User: A leucine in a glycine-rich loop stands out at this site on phosphohistidine phosphatase from Marinagarivorans. How does a minibinder approach it?

The target sequence: MELFLLRHGHANAYAQSDAQRELSDRGREEVRSTIIAAQAALASLDAVWVSPYLRAQQTWHEASALLQDGNPVVTTDPTIAPDGQVASVITQLERSGASRLLLVTHQPFVGDLLETLCGCESGRYFMGTANLACISLPLVASGLGELQWLKQPNL

The starting binder: MRRAFERFSQAEQQRLVERALRNTGRRRGRDYRAAERRVAEFRRRAASAPDSEAFVELALEVLELLSR

Modelled complex:
């Protein structure tokens, strides 16, 4: 599996709830910058899992406008919310049968997933907003991930 | 997992399990000595497997345990 992890772009501080915080103008710029730099790598996605949080949905909306690949199956997945359970999501990843999968998600979950899959020390990699990680998994299991690269927005 | 894992050679299967045991996530800690003890235990059980099917069953049990 080639697994791509995208943290949502910068979001406005104020909303009626945390789940309803929207991308800022800066957050939209961040996402476009990262996706432009990664268009070739994100070609031919089989599937995209997107957190139900508005900022993640908006992040995918910005990203999808820049991707010219086939037709990935896009799913809203509440299990990749900020409080997502890493062990449960690894089980879902393994059962998905996807070859090239993008998650659009949040800290702290995205950092915990990266660290668990790649077997790295806590805090070794920090995923800022609109950061995109590529993990190669010869088998979907804890400790078998290899971080290929981590891209940041260039504004 | 089994179908994907069975496509690897037995030497590769063993390397993958040993890699996972060394690369235990933050919930398992990063105690190098504990990781090497687990690798040695796996090697002993793997060497006692009567056939390749028994080896694959052992390996999958280990990988599933690490993912909990």
């Amino acid at each position: 599996m080639e697994l791509f992890l995208l943290r949502h772009g910068h979001a406005n501080a104020y909303a009626q709830s945390d789940a309803q915080r929207e991308l800022s103008d800066r957050g939209r710029e961040e996402v476009r910058s990262t996706i432009i730099a990664a268009q070739a790598a994100l070609a031919s996605l089989d599937a995209v899992w997107v957190s139900p949080y508005l900022r993640a949905q908006q992040t995918w909306h910005e990203a999808s406008a820049l991707l010219q690949d086939g037709n990935p199956v896009v799913t809203t997945d509440p299990t990749i919310a900020p409080d997502g359970q890493v062990a449960s999501v690894i089980t879902q990843l393994e059962r998905s049968g996807a070859s090239r999968l993008l998650l659009v998600t949040h800290q702290p979950f995205v950092g915990d997933l990266l660290e668990t899959l790649c077997g790295c020390e806590s805090g070794r990699y920090f995923m800022g907003t609109a950061n995109l990680a590529c993990i190669s998994l010869p088998l979907v299991a804890s400790g078998l991930g290899e971080l290929q690269w981590l891209k940041q927005p260039n504004l | 997992m089994r179908r994907a894992f069975e496509r690897f050679s037995q030497a590769e299967q063993q390397r993958l399990v040993e890699r996972a045991l060394r690369n235990t996530g933050r919930r398992r800690g990063r105690d190098y000595r504990a990781a090497e003890r687990r690798v040695a235990e796996f090697r002993r059980r793997a060497a006692s497997a009567p056939d390749s099917e028994a080896f694959v069953e052992l390996a999958l049990e280990v990988l599933e345990l690490l993912s909990r």

Expert: That leucine is the target's L144, and the binder's second helix lies against it through L16, R19 and A20. Nearby, the binder's M1, F5 and F8 cover the target's L139 and P138. All structures and binding effects here come from a prediction model, not from experiments. Positions up to 68 refer to the binder and higher ones to the target. Each step edits the parent, meaning the best design so far, and is compared with it.

User: What does F8L+N23D do? F8 rests on P138, and N23 hydrogen-bonds to the backbone of G143.

Expert: It ranks far worse, and the model finds no reliable pose. Aspartate cannot donate a hydrogen bond as asparagine can, and leucine offers proline no aromatic face. Either could be responsible.

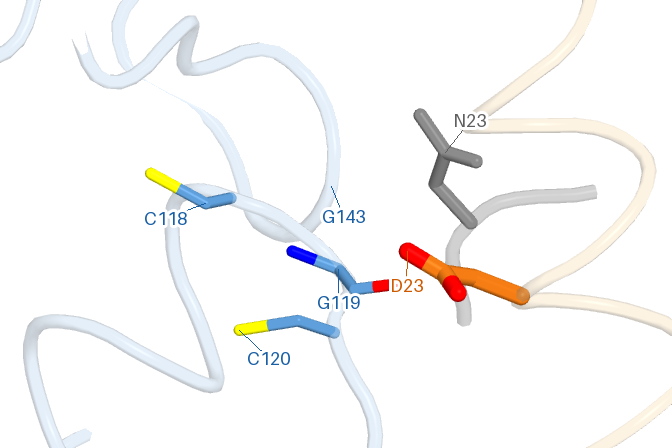
N23D near the target's C118, G119, C120 and G143, with the old side chain gray, the new one orange and target residues blue. In every panel, a dashed line is a polar contact in that particular model; the text counts only contacts that most of the models share.

User: And A20D+L66Y? A20 sits against L144, while L66 grazes S142.

Expert: The calculation strongly disfavors it, leaving the placement uncertain. A charge pressed against leucine is probably costly, though the bulky tyrosine may contribute.

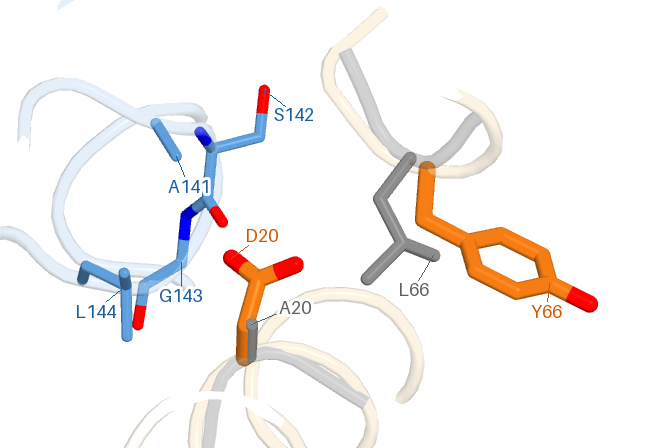
A20D+L66Y laid onto the parent's pose, beside the target's A141 to L144.

User: How about F5D+L16G+R19A? F5 covers L139, L16 touches P138 and L144, and R19 lies along L144 while bonding to the G145 backbone.

Expert: This is far less likely to bind, by the model, and no dependable complex emerges. The edits strip away much of the nonpolar cover, and glycine may also loosen the helix.

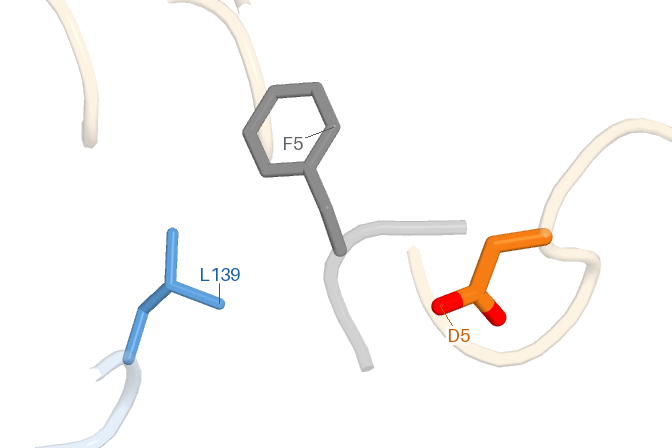
F5D laid onto the parent's pose, next to the target's L139.

User: M1 touches L139 and E94, and its backbone hydrogen-bonds to E94. What happens with M1Q+R19G, which also changes the arginine on L144?

Expert: The pair is predicted to impair binding severely, with no settled pose. Glutamine could keep a backbone bond, so the likelier costs are lost nonpolar contact and another glycine in the helix.

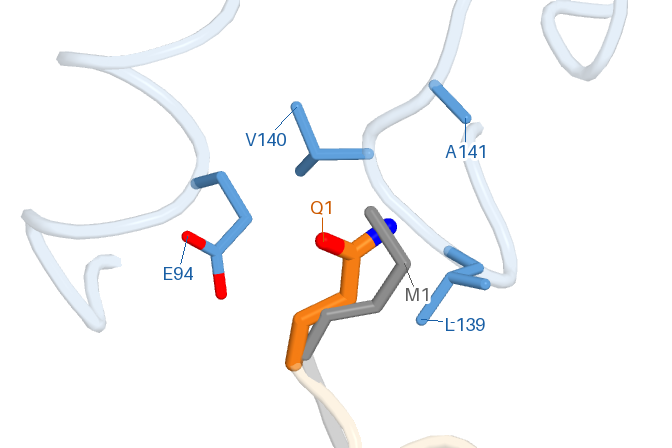
M1Q among the target's E94, L139, V140 and A141.

User: Try N23L+G25T+R30H. N23 bonds to G143, G25 has no lasting target contact, and R30 touches E121.

Expert: It ranks far worse and cannot be placed with confidence. Leucine has no polar group for the G143 backbone, a plausible cause, although the other edits cannot be excluded.

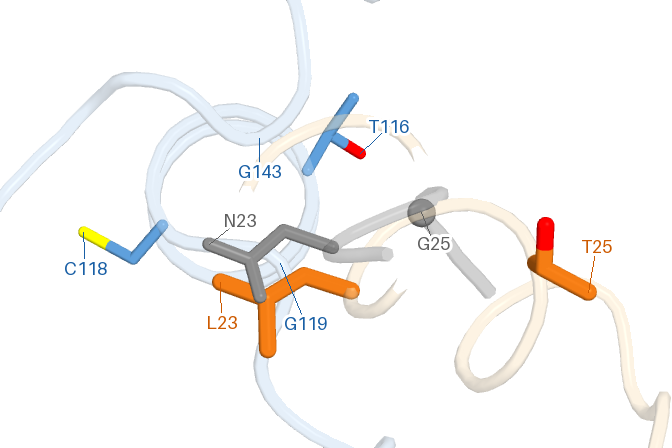
N23L+G25T near the target's T116, C118, G119 and G143.

User: What of M1A+L66S, changing the methionine on E94 and L139 and the leucine near S142?

Expert: The calculation disfavors it, and the pose is again uncertain. Alanine probably covers less of L139, while serine may weaken the binder's own packing.

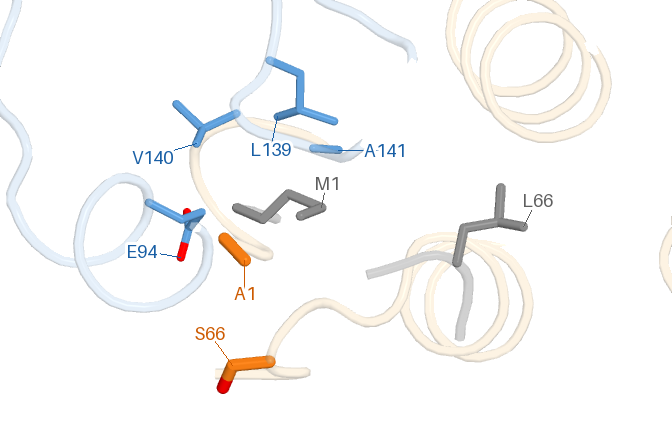
M1A+L66S, with the target's E94, L139, V140 and A141.

User: F8N+N23Q returns to the contacts with P138 and G143. How does it fare?

Expert: It is much less likely to bind, by the model, which gives no trustworthy arrangement. Glutamine keeps the amide but may overshoot G143, and asparagine is a poor nonpolar partner for proline.

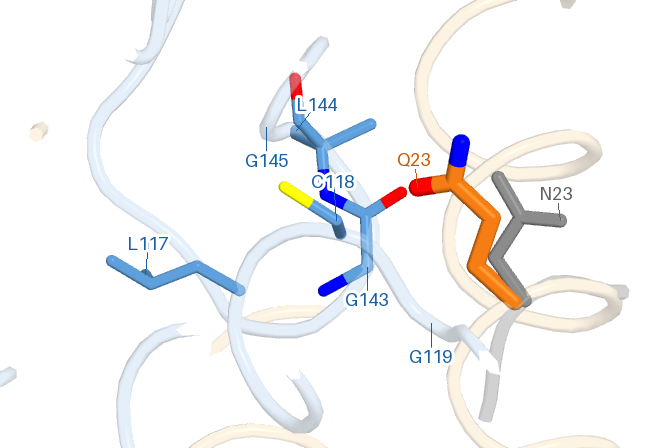
N23Q laid onto the parent's pose, near the target's G119, G143 and L144.

User: What about S67N+R68Q? S67 brushes A87, I90, A141 and S142, and R68 has no regular partner.

Expert: This ranks better and becomes the parent. N67 hydrogen-bonds to S142, including its backbone, while Q68 just reaches A87. The longer amide probably turns a loose approach into a defined polar contact, though the edits are not separated.

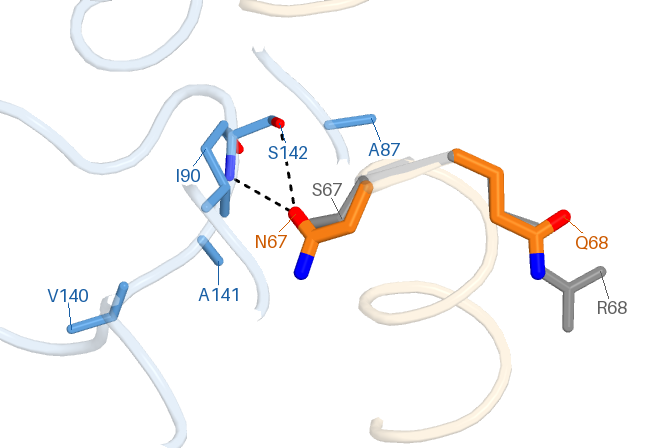
S67N+R68Q beside the target's A87, I90, V140, A141 and S142.

User: In this parent, L16 touches P138 and L144, R19 bonds to the L144 backbone, and R27 meets E115 and hydrogen-bonds to T116. What does L16A+R19H+R27A give?

Expert: A large predicted loss of binding, without a reliable pose. Shorter side chains probably withdraw the second helix from both L144 and the target helix carrying E115.

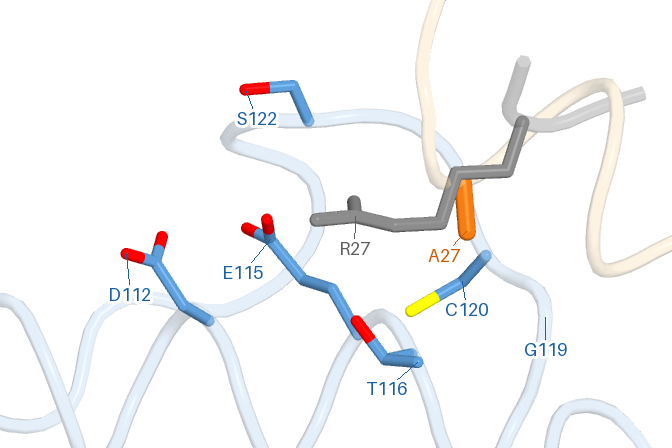
R27A facing the target's D112, E115, T116 and G119.

User: And M1H+N23Q+N67R? Those positions hold E94 and L139, G143, and S142, respectively.

Expert: The calculation strongly disfavors it and settles on no clear complex. Both asparagines give way to longer residues, which may not fit their backbone partners. The histidine's share is unknown.

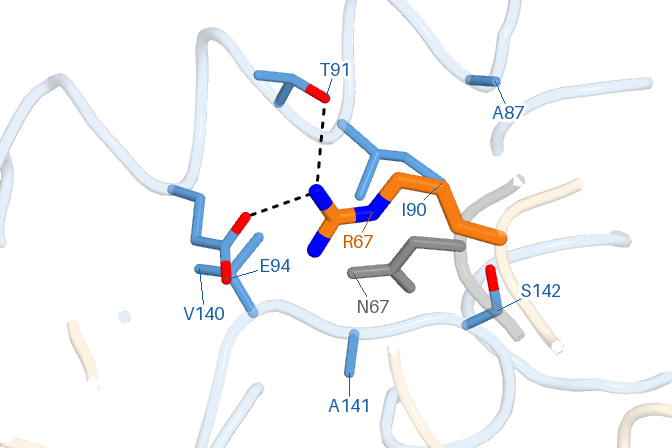
N67R near the target's I90, E94, A141 and S142.

User: What follows from L16H+N23D, at the contacts with P138, L144 and G143?

Expert: It ranks far worse, with no convincing placement. Histidine brings polarity to a nonpolar patch, and aspartate again removes a hydrogen-bond donor, so both are suspects.

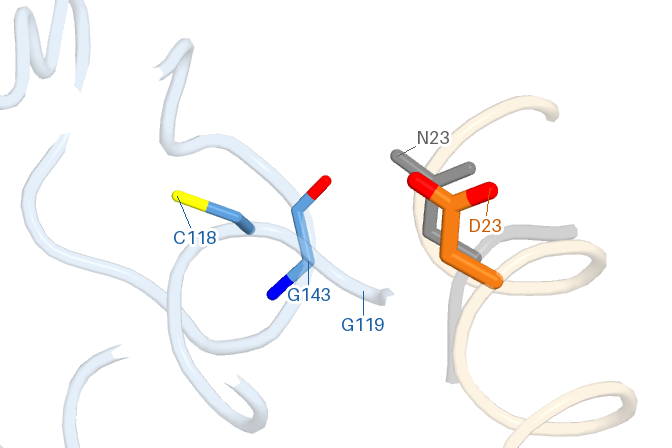
N23D beside the target's C118, G119 and G143.

User: How does R27K+L66E compare? R27 lies against E115 and bonds to T116, and L66 skims S142.

Expert: It is less likely to bind, by the model. K27 touches E115, T116 and G119 but loses the hydrogen bond, while E66 still skims S142. New bonds from R19 to the G145 backbone and R26 to the G119 backbone do not compensate. Lysine may lack arginine's bonding geometry, or glutamate may unsettle the binder's helix bundle.

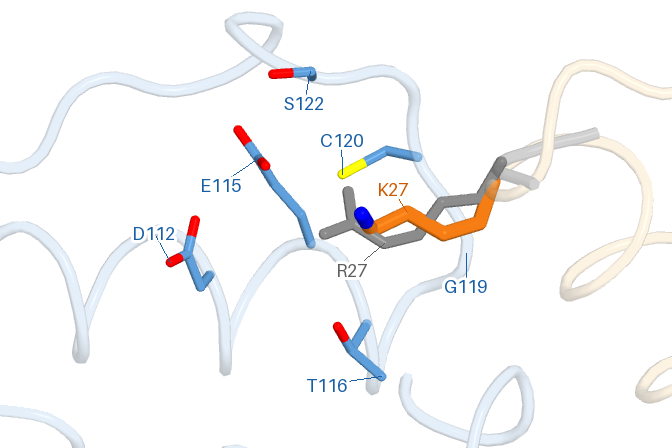
R27K with the target's D112, E115, T116, G119 and S122.

User: Consider A4F+S48E. A4 is at the edge of L139, and S48 has no consistent target contact.

Expert: The calculation disfavors it. F4 still only grazes L139, E48 finds no partner, and N67 gains contact with I90. These contacts do not explain the decline.

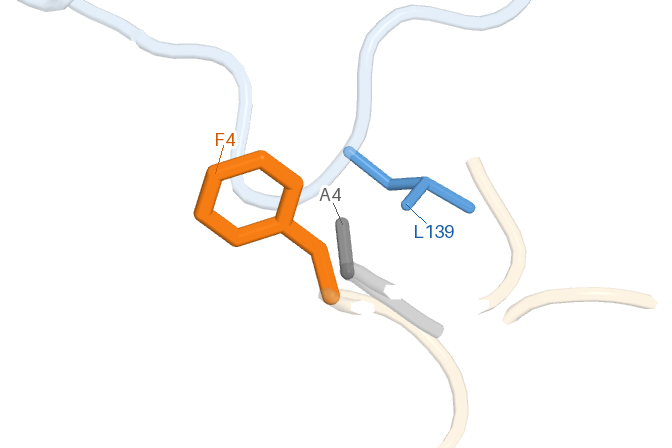
A4F beside the target's L139.

User: What about F8V+L66I, replacing the ring on P138 and the leucine beside S142?

Expert: It is predicted to impair binding greatly, and the pose becomes unreliable. Valine may be too short to cover P138, and both new residues branch near the backbone, which can disturb local structure.

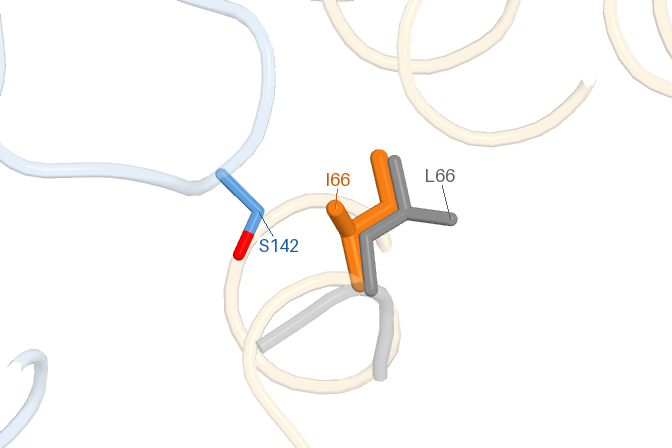
L66I near the target's S142.

User: And A4G+R30L? A4 brushes L139, while R30 has no stable target contact in this parent.

Expert: This ranks far better and is the new parent. G4 still brushes L139, and L30 has no steady partner. Elsewhere, N23 gains contact with G119, and R26 bonds to its backbone. The second helix may seat better, but the R26 bond also appears with R27K+L66E, so it cannot explain the gain alone.

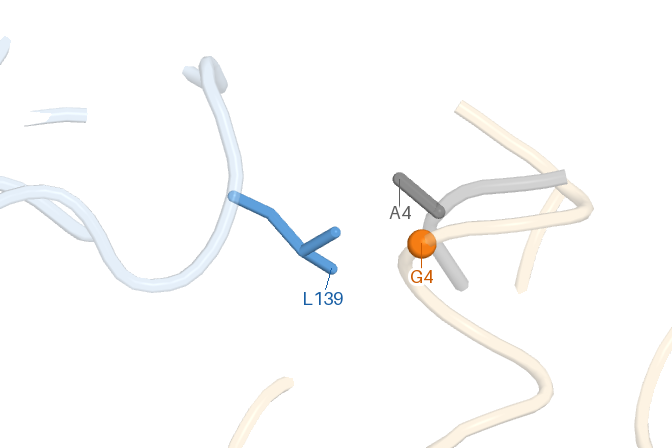
A4G next to the target's L139.

User: What does L63I+L66R do? L63 lightly touches L139 and L144, and L66 lightly touches S142.

Expert: The calculation strongly disfavors it. I63 grazes L139 and A141 instead, and the R66 backbone gains a hydrogen bond to S142. The contacts hardly account for so large a drop; perhaps these leucines support the binder's fold.

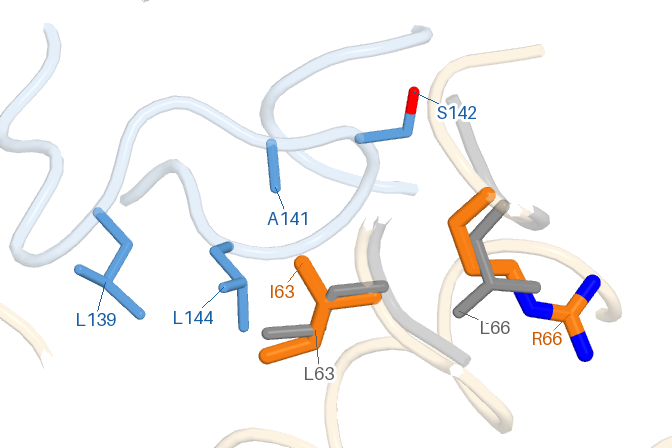
L63I+L66R with the target's L139, A141, S142 and L144.

User: M1 still bonds to E94. R27 now forms a salt bridge with E115, bonds to S122 and touches G119. How does M1I+R27Y fare?

Expert: It is far less likely to bind, by the model. I1 keeps the backbone bond to E94 and adds contact with L139, but Y27 has no lasting partner. Losing the positive charge beside an acidic patch is the likelier cause.

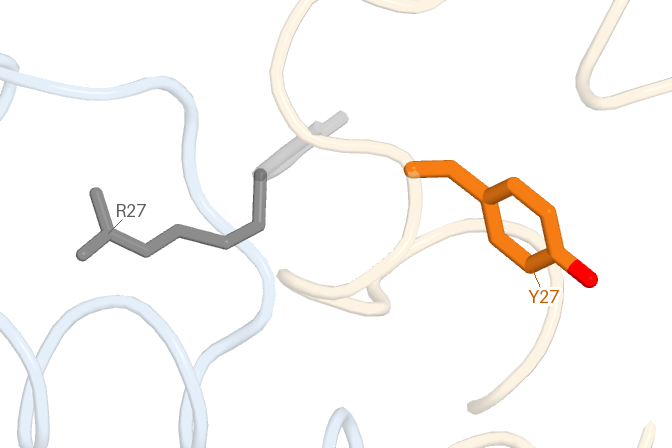
R27Y with the old binder laid onto the new pose, where no target residue is close enough to be drawn.

User: What about G4R+R15E+T24I? G4 grazes L139, R15 has no regular partner, and T24 rests against S142.

Expert: It is predicted to improve binding and becomes the parent. I24 covers both S142 and G143, R4 brushes G97 and L139, and E15 stays free. R27 gains contact with C120, while L16 loses P138 and R19 loses its bond to the L144 backbone. Isoleucine may fit the flat loop surface better, but no edit is isolated.

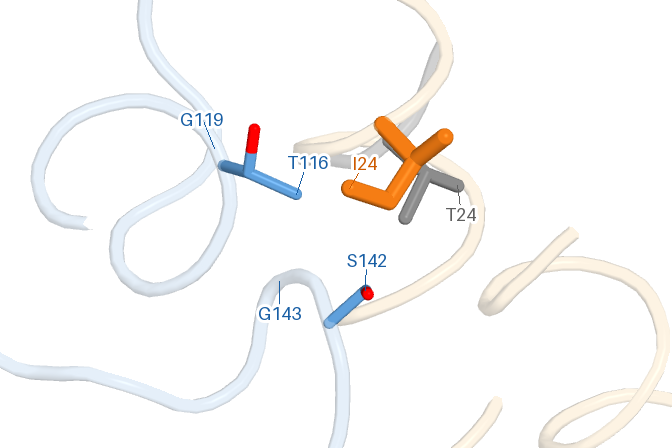
T24I near the target's T116, G119, S142 and G143.

User: And F8I+I24Y+R27K? F8 rests on P138, I24 on S142 and G143, and R27 forms salt bridges with D112 and E115.

Expert: It ranks far worse, with no reliable pose. Tyrosine may crowd the loop, lysine may not span both acids, and the ring on P138 is gone.

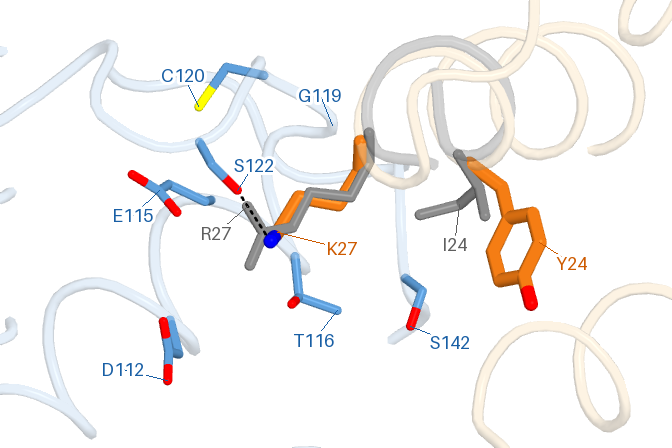
R27K+I24Y with the target's D112, E115, T116, G119 and S142.

User: Which design comes out best overall?

Expert: The one carrying A4R+R15E+T24I+R30L+S67N+R68Q relative to the start. It ranks far better than the starting binder, and its predicted interface is confident.

Its sequence: MRRRFERFSQAEQQELVERALRNIGRRRGLDYRAAERRVAEFRRRAASAPDSEAFVELALEVLELLNQ

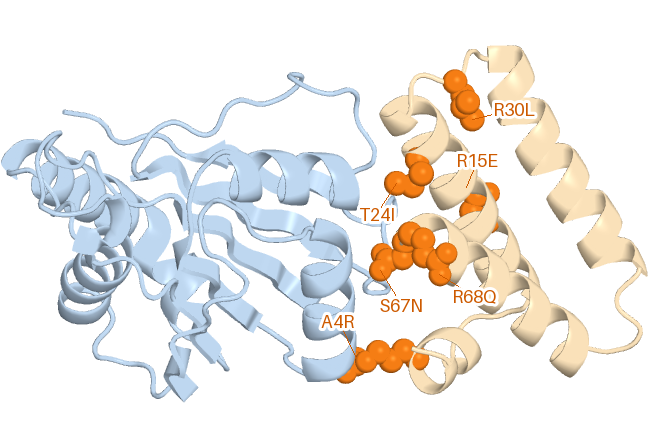
The final complex, with the target pale blue, the binder pale orange and side chains that differ from the start as orange spheres.

User: So what does this target want from a binder?

Expert: The predictions favor nonpolar cover along its loop: M1 and F5 on L139, an aromatic F8 on P138, L16 and a small A20 on L144, and I24 over S142 and G143. R19 lies along L144 too, and pairs with E146.

Around that cover, they favor well-placed polar groups. Short amides at N23 and N67 bond to G143 and S142, R26 reaches the G119 backbone, and the M1 backbone bonds to E94. Arginine at 27 suits the acidic D112 and E115.

They argue against shrinking the nonpolar contacts or making them polar, lengthening either asparagine, and replacing R27. Every variant that replaces L66 also ranks lower, despite its slight target contact. Since edits always come in groups, each of these preferences remains an inference.